Design review: a minibinder against a DUF7716 domain-containing protein

A tyrosine in a surface loop is the most distinctive residue of this site on the DUF7716 domain-containing protein from Myxococcaceae, and two helices of the 85-residue starting minibinder gather around it. All structures and outcomes here are computational predictions of the interface, not measurements.

Target sequence: MSNFEWLGNILSRIETYPWFGHALYVEGNAPFETKTRAMVLAYDVYSDEPPPLAVAHGLRRTLSVDQAQGIVMNARMQRPEVTPSELVQAFNYYWKRDAFIDFSRQ

Starting binder: NEETDEEMRARKAERRRAKYGPTVAAAIRQVFAEEGVELGAELEYDKKFELDEKILALAKREFPNYFRANLRELVTAMLREALAR

The predicted pose of the binder on its target:
């Protein structure tokens, strides 16, 4: 049984995941969607070897949990009632731009 | 000519390294000297994490407004390279 979760759900609960040595591994290509399938997996931060589950399911590493927690915190500071869809929007923006989204400029 | 995910990530990593890398390299040299660590040393995971934290703290002082998790990604990558020698 795989531990796939929807990306929007992962981001909505990102603070519940271990930040160190964990990253979001996603199915498919950007731009990601609320129902993009993903796993939060442990990895060796000092190795290039992907986790076995990422290899088994063809998942690509995206952002670390540490990075995602900062993105979500930033999004919630702008919009306390931010939706899972808006969190994915912030995640995609960061993935593409290496910068935090500014919702007021959308 | 469409940029692949791999090309995009490489380009972003190159930009990040160009801007912040010299400071991180200096922090690595300082921490290695303070801790008596040689390039290419084989270290336990807990020691690597300890060094990573010290290096990040030094580098962060030069870039107080830069996203800490991004700076950590660079610190971790450069530390791994220094220990791979």
């Amino acid at each position: 049984m795989s531990n796939f979760e929807w990306l929007g759900n992962i981001l909505s609960r990102i603070e519940t995941y271990p930040w160190f040595g964990h990253a979001l591994y996603v199915e498919g290509n950007a731009p990601f969607e609320t129902k993009t399938r993903a796993m939060v997996l442990a990895y060796d931060v000092y190795s290039d070897e992907p986790p076995p589950l990422a290899v088994a399911h063809g998942l690509r590493r995206t952002l670390s949990v540490d990075q995602a927690q900062g993105i979500v915190m930033n999004a919630r500071m702008q919009r306390p009632e931010v939706t899972p869809s808006e969190l994915v929007q912030a995640f995609n923006y960061y993935w593409k731009r290496d910068a935090f989204i500014d919702f007021s400029r959308q | 000519n469409e940029e692949t995910d791999e090309e995009m990530r490489a380009r972003k990593a190159e930009r990040r390294r160009a801007k912040y890398g010299p400071t991180v390299a200096a922090a690595i040299r300082q921490v290695f000297a303070e801790e008596g660590v040689e390039l290419g040393a084989e270290l336990e995971y807990d020691k690597k994490f300890e060094l990573d934290e010290k290096i990040l703290a030094l580098a962060k002082r030069e870039f107080p407004n830069y996203f800490r998790a991004n700076l950590r990604e660079l610190v971790t990558a450069m530390l791994r390279e220094a220990l791979a020698r």

That tyrosine, target Tyr46, forms a largely nonpolar patch with Trp19, Phe20 and Val45. Binder helix 2 lies against the patch, while helix 3 also meets the target's polar Asp48, Arg61, Asp66 and Gln67. The loop between these helices covers target Tyr94 and Phe100, and helix 1 reaches target Trp95, Lys96 and Asp98. Every mutation below is in the binder, and each candidate is built on and compared with the best design so far.

Candidate 1. Carrying p.Tyr66Asn, the binder is predicted to bind the target far less readily. Binder Tyr66 sits in the loop before helix 3 and has no steady target contact, yet with asparagine there the complex has no reliable arrangement. The contacts do not explain this, though the ring may support the loop's shape.

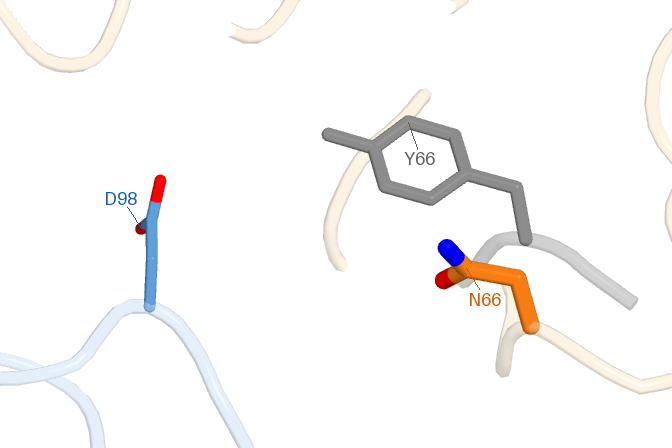
Close-up of p.Tyr66Asn, with the old side chain in gray, the new one in orange and target Asp98 in blue. Only one of the repeated predictions is pictured each time, with dashes for its possible hydrogen bonds; some don't hold up in repeat predictions, and the text doesn't count them.

Candidate 2. Modeling suggests that, upon p.Asp52Glu, p.Ala69Met and p.Arg80His, the binder loses much of its affinity. Originally, binder Asp52 hydrogen-bonds to target Tyr46, Ala69 rests against target Asp66 and Gln67, and Arg80 forms a salt bridge with target Asp48. The variant cannot be placed with confidence. A shorter, mostly neutral histidine would probably give up the salt bridge, but any of the three mutations could be responsible.

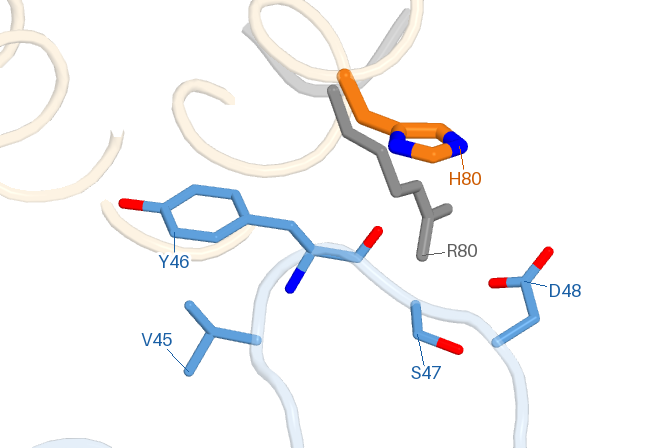
The p.Arg80His mutation with target Val45, Tyr46, Ser47 and Asp48, the variant laid onto the earlier design's pose.

Candidate 3. After p.Lys48Arg, the binder is expected to bind more loosely. At this helix 2 position, lysine and arginine both lie against target Tyr46 and make a backbone hydrogen bond to it. Charge and contacts are preserved, so neither accounts for the loss.

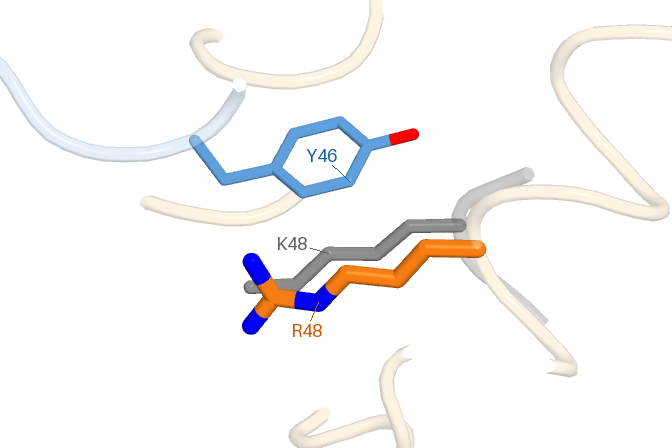
The p.Lys48Arg mutation beside target Tyr46.

Candidate 4. With p.Met8Val, p.Tyr45Ile and p.Lys48Ile, predicted binding suffers badly. Binder Met8 originally touches target Lys96, while binder Tyr45 and Lys48 both meet target Tyr46, with Tyr45 also reaching target Phe20. No dependable binding mode remains. Short, branched isoleucines may cover these rings poorly, although their effect is not separated from that of the valine.

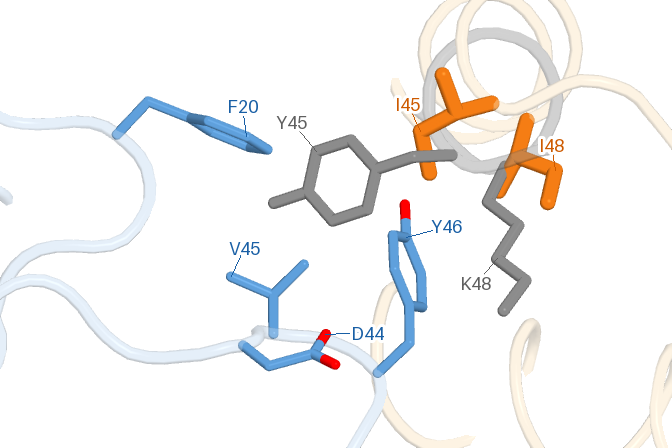
The p.Tyr45Ile and p.Lys48Ile mutations with target Phe20, Asp44, Val45 and Tyr46.

Candidate 5. Computed affinity following p.Asp5Asn, p.Lys48Ala and p.Phe67Tyr turns out much lower. Before the change, binder Asp5 only grazes target Ala30, Lys48 lies along target Tyr46, and Phe67 nestles among target Gln67, Gly70, Tyr94 and Phe100. Afterward the binder's position is uncertain. Lost packing at position 48 and a crowded hydroxyl at position 67 are both plausible causes.

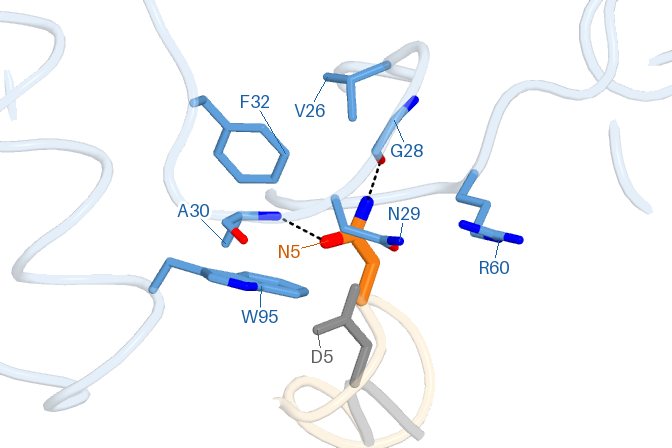
The p.Asp5Asn mutation among target residues including Asn29, Ala30, Arg60 and Trp95.

Candidate 6. Relative to the best design so far, p.Ala69Glu makes the modeled interaction much weaker. Binder Ala69, near the start of helix 3, sets its methyl group against target Asp66 and Gln67. Glutamate yields no convincing complex, perhaps because it brings both bulk and negative charge next to the target's aspartate.

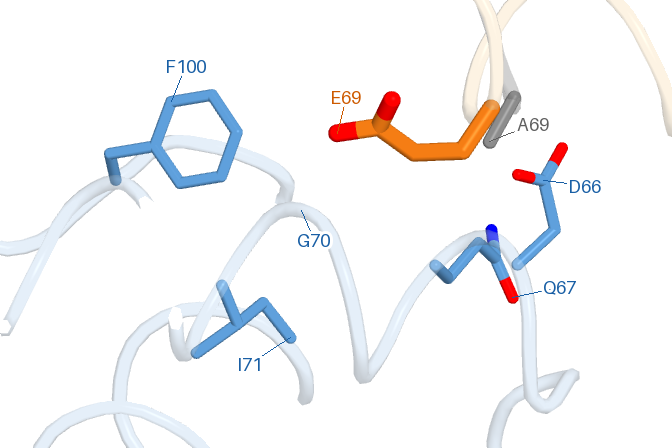
The p.Ala69Glu mutation with target Asp66, Gln67, Gly70, Ile71 and Phe100.

Candidate 7. Bearing p.Arg16Thr, p.Tyr45Ser and p.Phe67Val, the binder is predicted to engage the target far less readily. The original residues supply a salt bridge to target Asp98, packing on target Phe20 and Tyr46, and packing around target Tyr94 and Phe100, respectively. All three replacements are smaller, and no clear pose emerges. Several regions probably lose contact together, so no single mutation can be blamed.

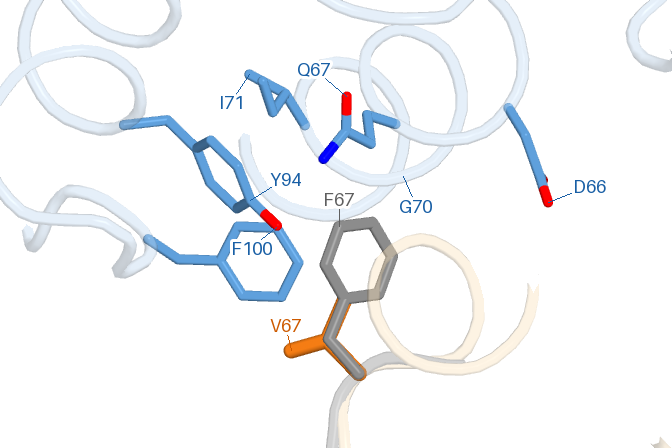
The p.Phe67Val mutation among target residues including Gln67, Gly70, Tyr94 and Phe100.

Candidate 8. Modeling suggests that the binder loses affinity upon p.Ala69Phe. The new ring touches target Gln67 and Gly70, where alanine touches Asp66 and Gln67. Binder Phe67 meanwhile loses its packing against target Gln67, Gly70 and Tyr94, which suggests that the two rings compete for one surface. A new hydrogen bond from binder Arg80 to the backbone of target Tyr46 apparently does not compensate.

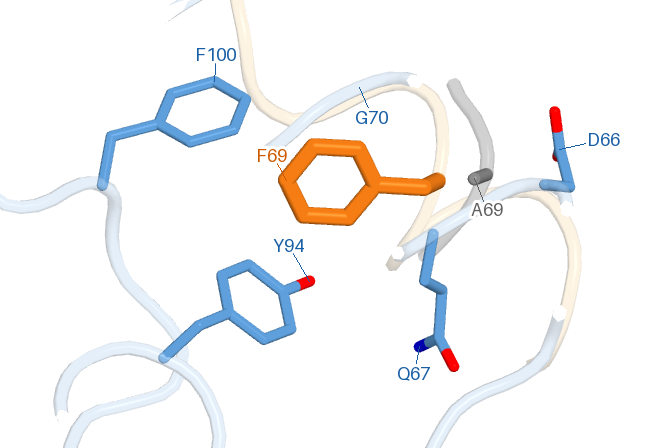
The p.Ala69Phe mutation with target Asp66, Gln67, Gly70, Tyr94 and Phe100.

Candidate 9. With p.Tyr45His, predicted binding suffers. The helix 2 tyrosine lies against target Phe20 and Tyr46, whereas the histidine variant has no trustworthy placement. Histidine keeps a flat ring, but a smaller and more polar one, which may be a poorer partner for this aromatic patch.

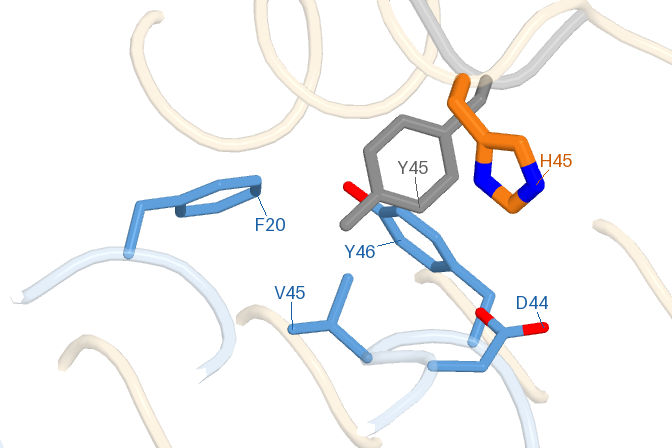
The p.Tyr45His mutation with target Phe20, Asp44, Val45 and Tyr46.

Candidate 10. Computed affinity following p.Ala69Ile turns out far lower. Alanine's fit against target Asp66 and Gln67 gives way to an unresolved binding mode. Isoleucine is uncharged, so charge repulsion cannot be the whole explanation at this position. Space is probably limited, and shape seems to matter too, since the larger phenylalanine costs less.

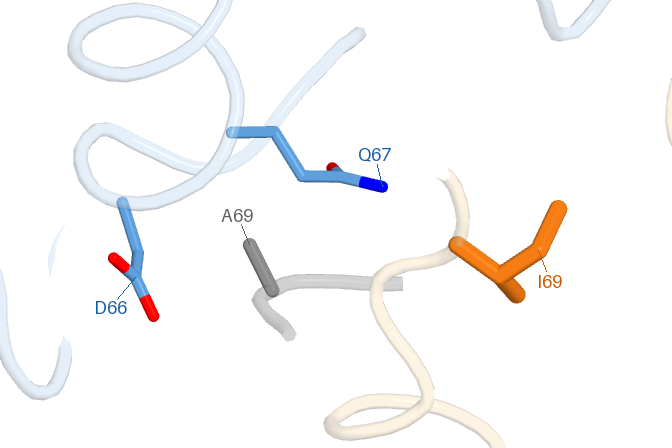
The p.Ala69Ile mutation with target Asp66 and Gln67, the variant laid onto the earlier design's pose.

Candidate 11. Relative to the best design so far, still the starting binder, p.Thr76Trp makes the modeled interaction stronger. On helix 3, threonine touches target Val45 and Tyr46, while tryptophan keeps Val45 and reaches Phe20. Binder Glu73 gains a hydrogen bond to target Tyr43, although binder Arg68 loses its salt bridge with target Asp66. Better burial of the nonpolar patch may outweigh that loss. The mutation is carried forward.

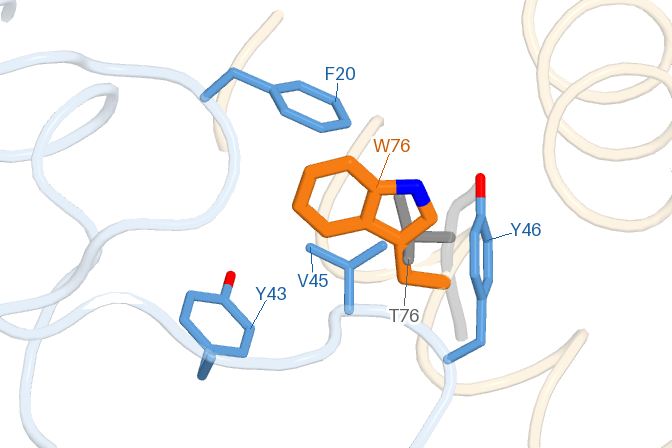
The p.Thr76Trp mutation with target Phe20, Tyr43, Val45 and Tyr46.

Candidate 12. Carrying p.Arg9Glu, the binder is predicted to bind less readily. Arg9, on binder helix 1, lies against target Trp95 and Lys96 and hydrogen-bonds to the Trp95 backbone. Glutamate keeps only the packing on Trp95, as its carboxylate cannot donate that bond. This may explain the decline here, despite a new salt bridge between binder Asp5 and target Arg60. The candidate is set aside.

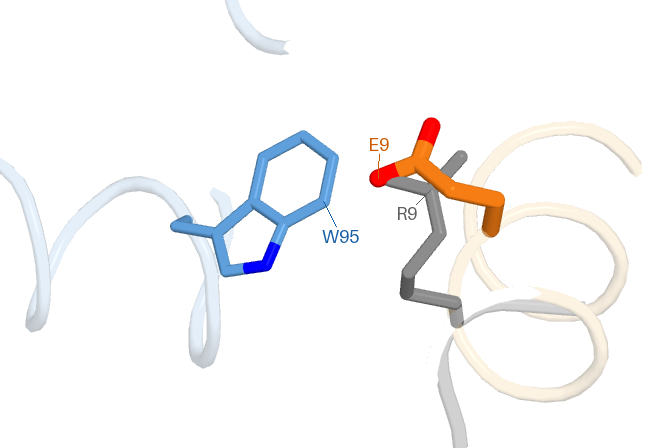
The p.Arg9Glu mutation beside target Trp95, the old binder laid onto the new pose.

Candidate 13. Modeling suggests that, upon p.Arg9Lys, p.Arg16Asn and p.Glu73Arg, affinity falls sharply. Beforehand, binder Arg9 holds the backbone of target Trp95, Arg16 pairs with target Asp98, and Glu73 pairs with target Arg61. The variant finds no well-defined position. Reversing the charge at position 73 would set arginine against arginine, a plausible cause, but the helix 1 mutations may contribute as well.

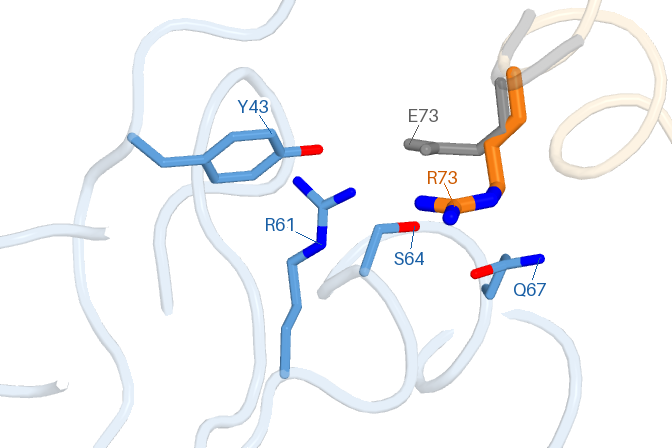
The p.Glu73Arg mutation with target Tyr43, Arg61, Ser64 and Gln67.

Candidate 14. After p.Asn70Ser, the binder is expected to bind more tightly. Asparagine on helix 3 hydrogen-bonds to target Gln67, Tyr94 and Asp98, and serine keeps the bonds to Gln67 and Tyr94. Elsewhere, binder Asp5 gains a salt bridge with target Arg60, and binder Lys12 bonds to the backbone of target Lys96. The local contacts alone do not explain the gain, but a smaller side chain may let the binder settle more favorably. Ser70 is carried forward alongside Trp76.

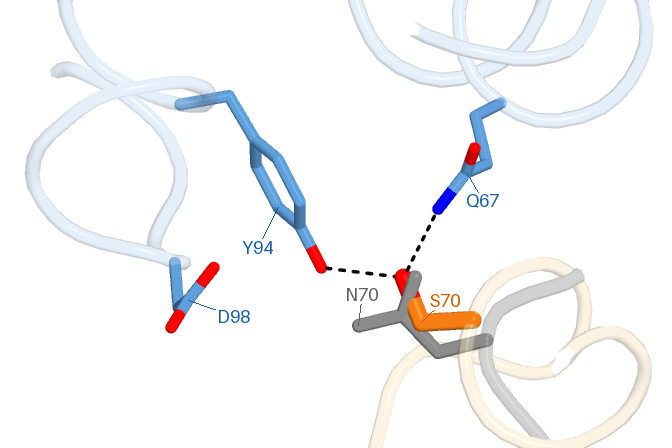
The p.Asn70Ser mutation with target Gln67, Tyr94 and Asp98.

Candidate 15. With p.Arg9Glu, p.Phe67Asp and p.Trp76Ile, predicted binding improves. Binder Glu9 still touches target Trp95 but lacks arginine's backbone hydrogen bond and its salt bridge with target Asp98. In the binder loop, Asp67 gives up target Gln67 and Gly70, stays against Tyr94 and Phe100, and adds a hydrogen bond to Tyr94, whose hydroxyl is a natural partner for a carboxylate. Binder Ile76 covers target Val45 and Tyr46 in place of Phe20 and Val45. Since p.Arg9Glu alone is unfavorable in candidate 12, the other mutations may offset it, though neither is tested alone. All three are carried forward.

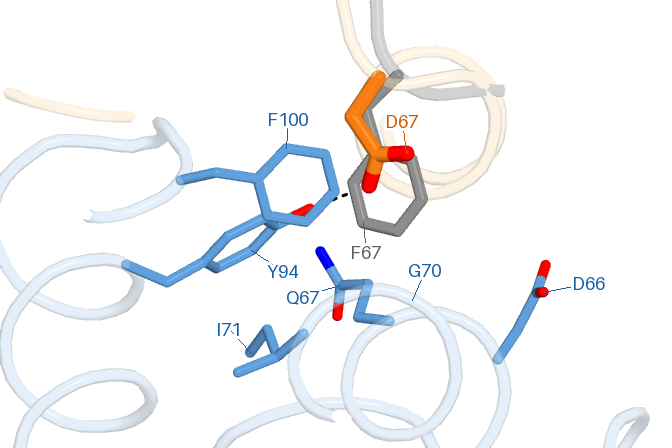
The p.Phe67Asp mutation among target residues including Gln67, Gly70, Tyr94 and Phe100.

Candidate 16. Computed affinity following p.Met8Val and p.Arg80Lys turns out higher. Binder Val8 keeps methionine's contact with target Trp95 but not with Lys96. Binder Lys80 preserves the packing on target Tyr46 and Ser47 and the salt bridge with Asp48, without arginine's bond to the Tyr46 backbone. The benefit may be indirect, as binder Asp5 now touches target Trp95, Arg11 bonds to the backbone of target Lys96, and Tyr45 reaches target Asp44. Both mutations are kept, with their separate contributions unknown.

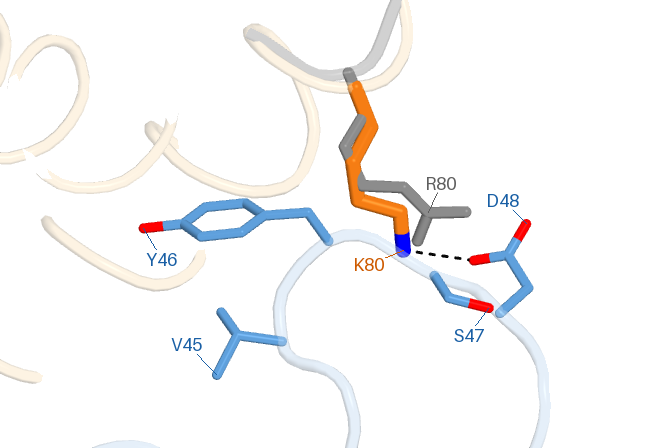
The p.Arg80Lys mutation with target Val45, Tyr46, Ser47 and Asp48.

Candidate 17. Relative to the best design so far, p.Arg11Pro and p.Glu73Leu make the modeled interaction much weaker. Binder Pro11 loses arginine's bond to the backbone of target Lys96, and binder Leu73 trades the salt bridge with target Arg61 for packing on Gln67. Proline may also distort helix 1, consistent with binder Val8 and Lys12 no longer packing against target Trp95. Either mutation could account for the drop, and neither is kept.

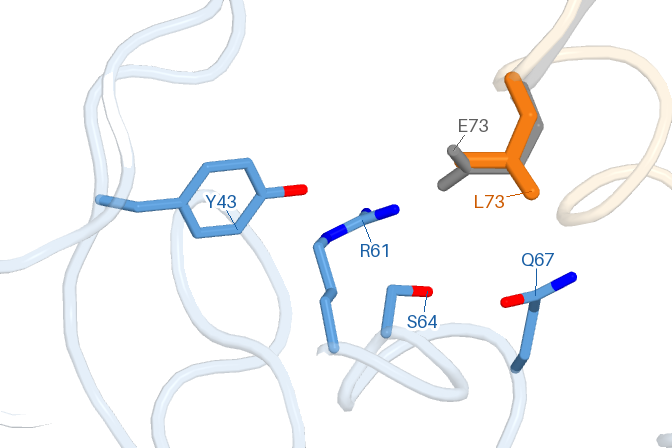
The p.Glu73Leu mutation with target Tyr43, Arg61, Ser64 and Gln67.

Candidate 18. Bearing p.Tyr45Gly, the binder is predicted to bind less readily. Tyrosine spans target Phe20, Asp44 and Tyr46 and hydrogen-bonds to the backbone of target Val45, whereas glycine merely brushes Tyr46. Binder Leu79 also loses touch with that residue, although binder Phe49 gains a backbone hydrogen bond to it. Removing the ring probably uncovers the patch and may loosen helix 2. Tyr45 stays.

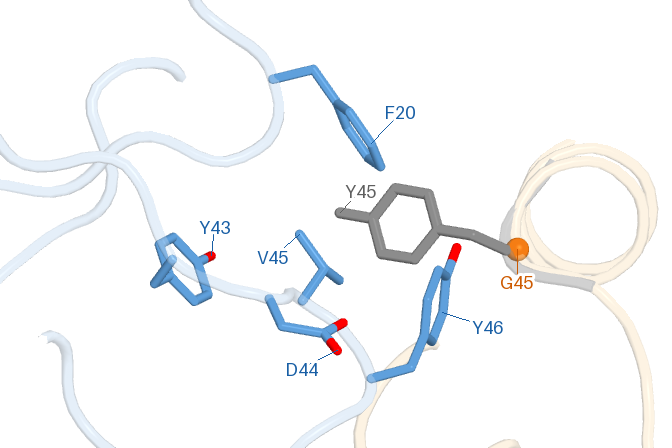
The p.Tyr45Gly mutation with target Phe20, Tyr43, Asp44, Val45 and Tyr46.

Candidate 19. Modeling suggests that, upon p.Glu9Gln, p.Asp67Phe and p.Ser70Thr, the binder retains about the same affinity. Binder Gln9 restores a hydrogen bond to the backbone of target Trp95. Binder Phe67 recovers packing on target Gln67 and Gly70 but loses the bond to Tyr94. Binder Thr70 bonds to target Gln67 and Tyr94, though not to Asp98, which serine reaches in the best design so far. These gains and losses may cancel, and the mutations are not adopted.

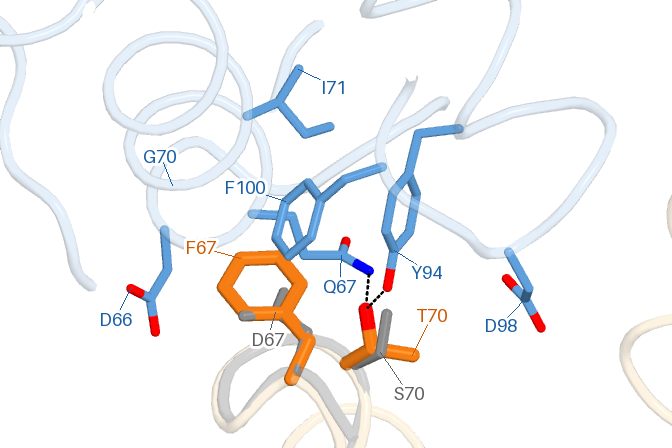
The p.Asp67Phe and p.Ser70Thr mutations among target residues including Gln67, Gly70, Tyr94, Asp98 and Phe100.

The best design overall is candidate 16, which differs from the start by p.Met8Val, p.Arg9Glu, p.Phe67Asp, p.Asn70Ser, p.Thr76Ile and p.Arg80Lys. Its predicted binding is far better than that of the starting binder, and its interface is modeled with confidence.

Final binder: NEETDEEVEARKAERRRAKYGPTVAAAIRQVFAEEGVELGAELEYDKKFELDEKILALAKREFPNYDRASLRELVIAMLKEALAR

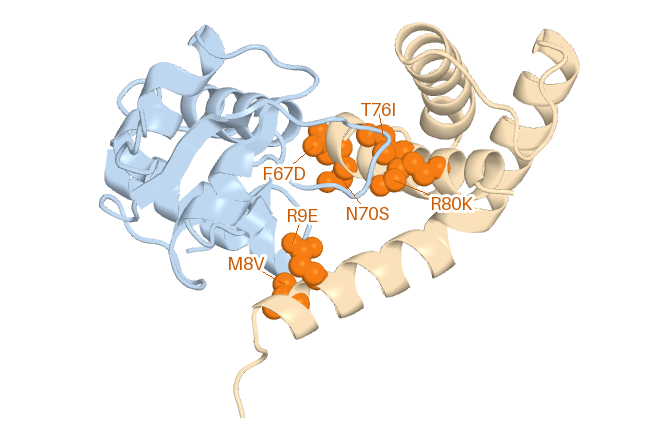
The whole final complex, with the target in pale blue, the binder in pale orange and the side chains that differ from the start as orange spheres.

The predictions favor a binder that surrounds target Tyr46 and covers the neighboring Trp19, Phe20 and Val45. On the binder, that means aromatic rings at Tyr45 and Phe49, lysine at 48, a hydrogen-bond acceptor at Asp52, and nonpolar side chains at 76 and 79. Tryptophan at 76 helps on its own, and isoleucine serves there in the final combination.

Around that patch, the predictions favor matched charges. Binder Asp5 and Glu6 face target Arg60, and binder Glu73 faces target Arg61, while binder Arg16, Arg72 and Lys80 pair with target Asp98, Asp66 and Asp48, respectively. Near target Tyr94, a small hydrogen-bonding serine suits binder position 70, and position 67 accommodates aspartate or phenylalanine in the combinations tried. Binder Val8, Glu9 and Lys12 rest against target Trp95, although glutamate at 9 shows no benefit of its own.

The predictions disfavor enlarging binder Ala69, shrinking Tyr45, exchanging Lys48 for arginine, and putting asparagine in place of Tyr66, which bonds to target Asp98 in the final complex despite having no steady contact at the start. Removing the negative charge at binder position 73 and placing proline in helix 1 also look unfavorable, though that evidence comes only from combined mutations.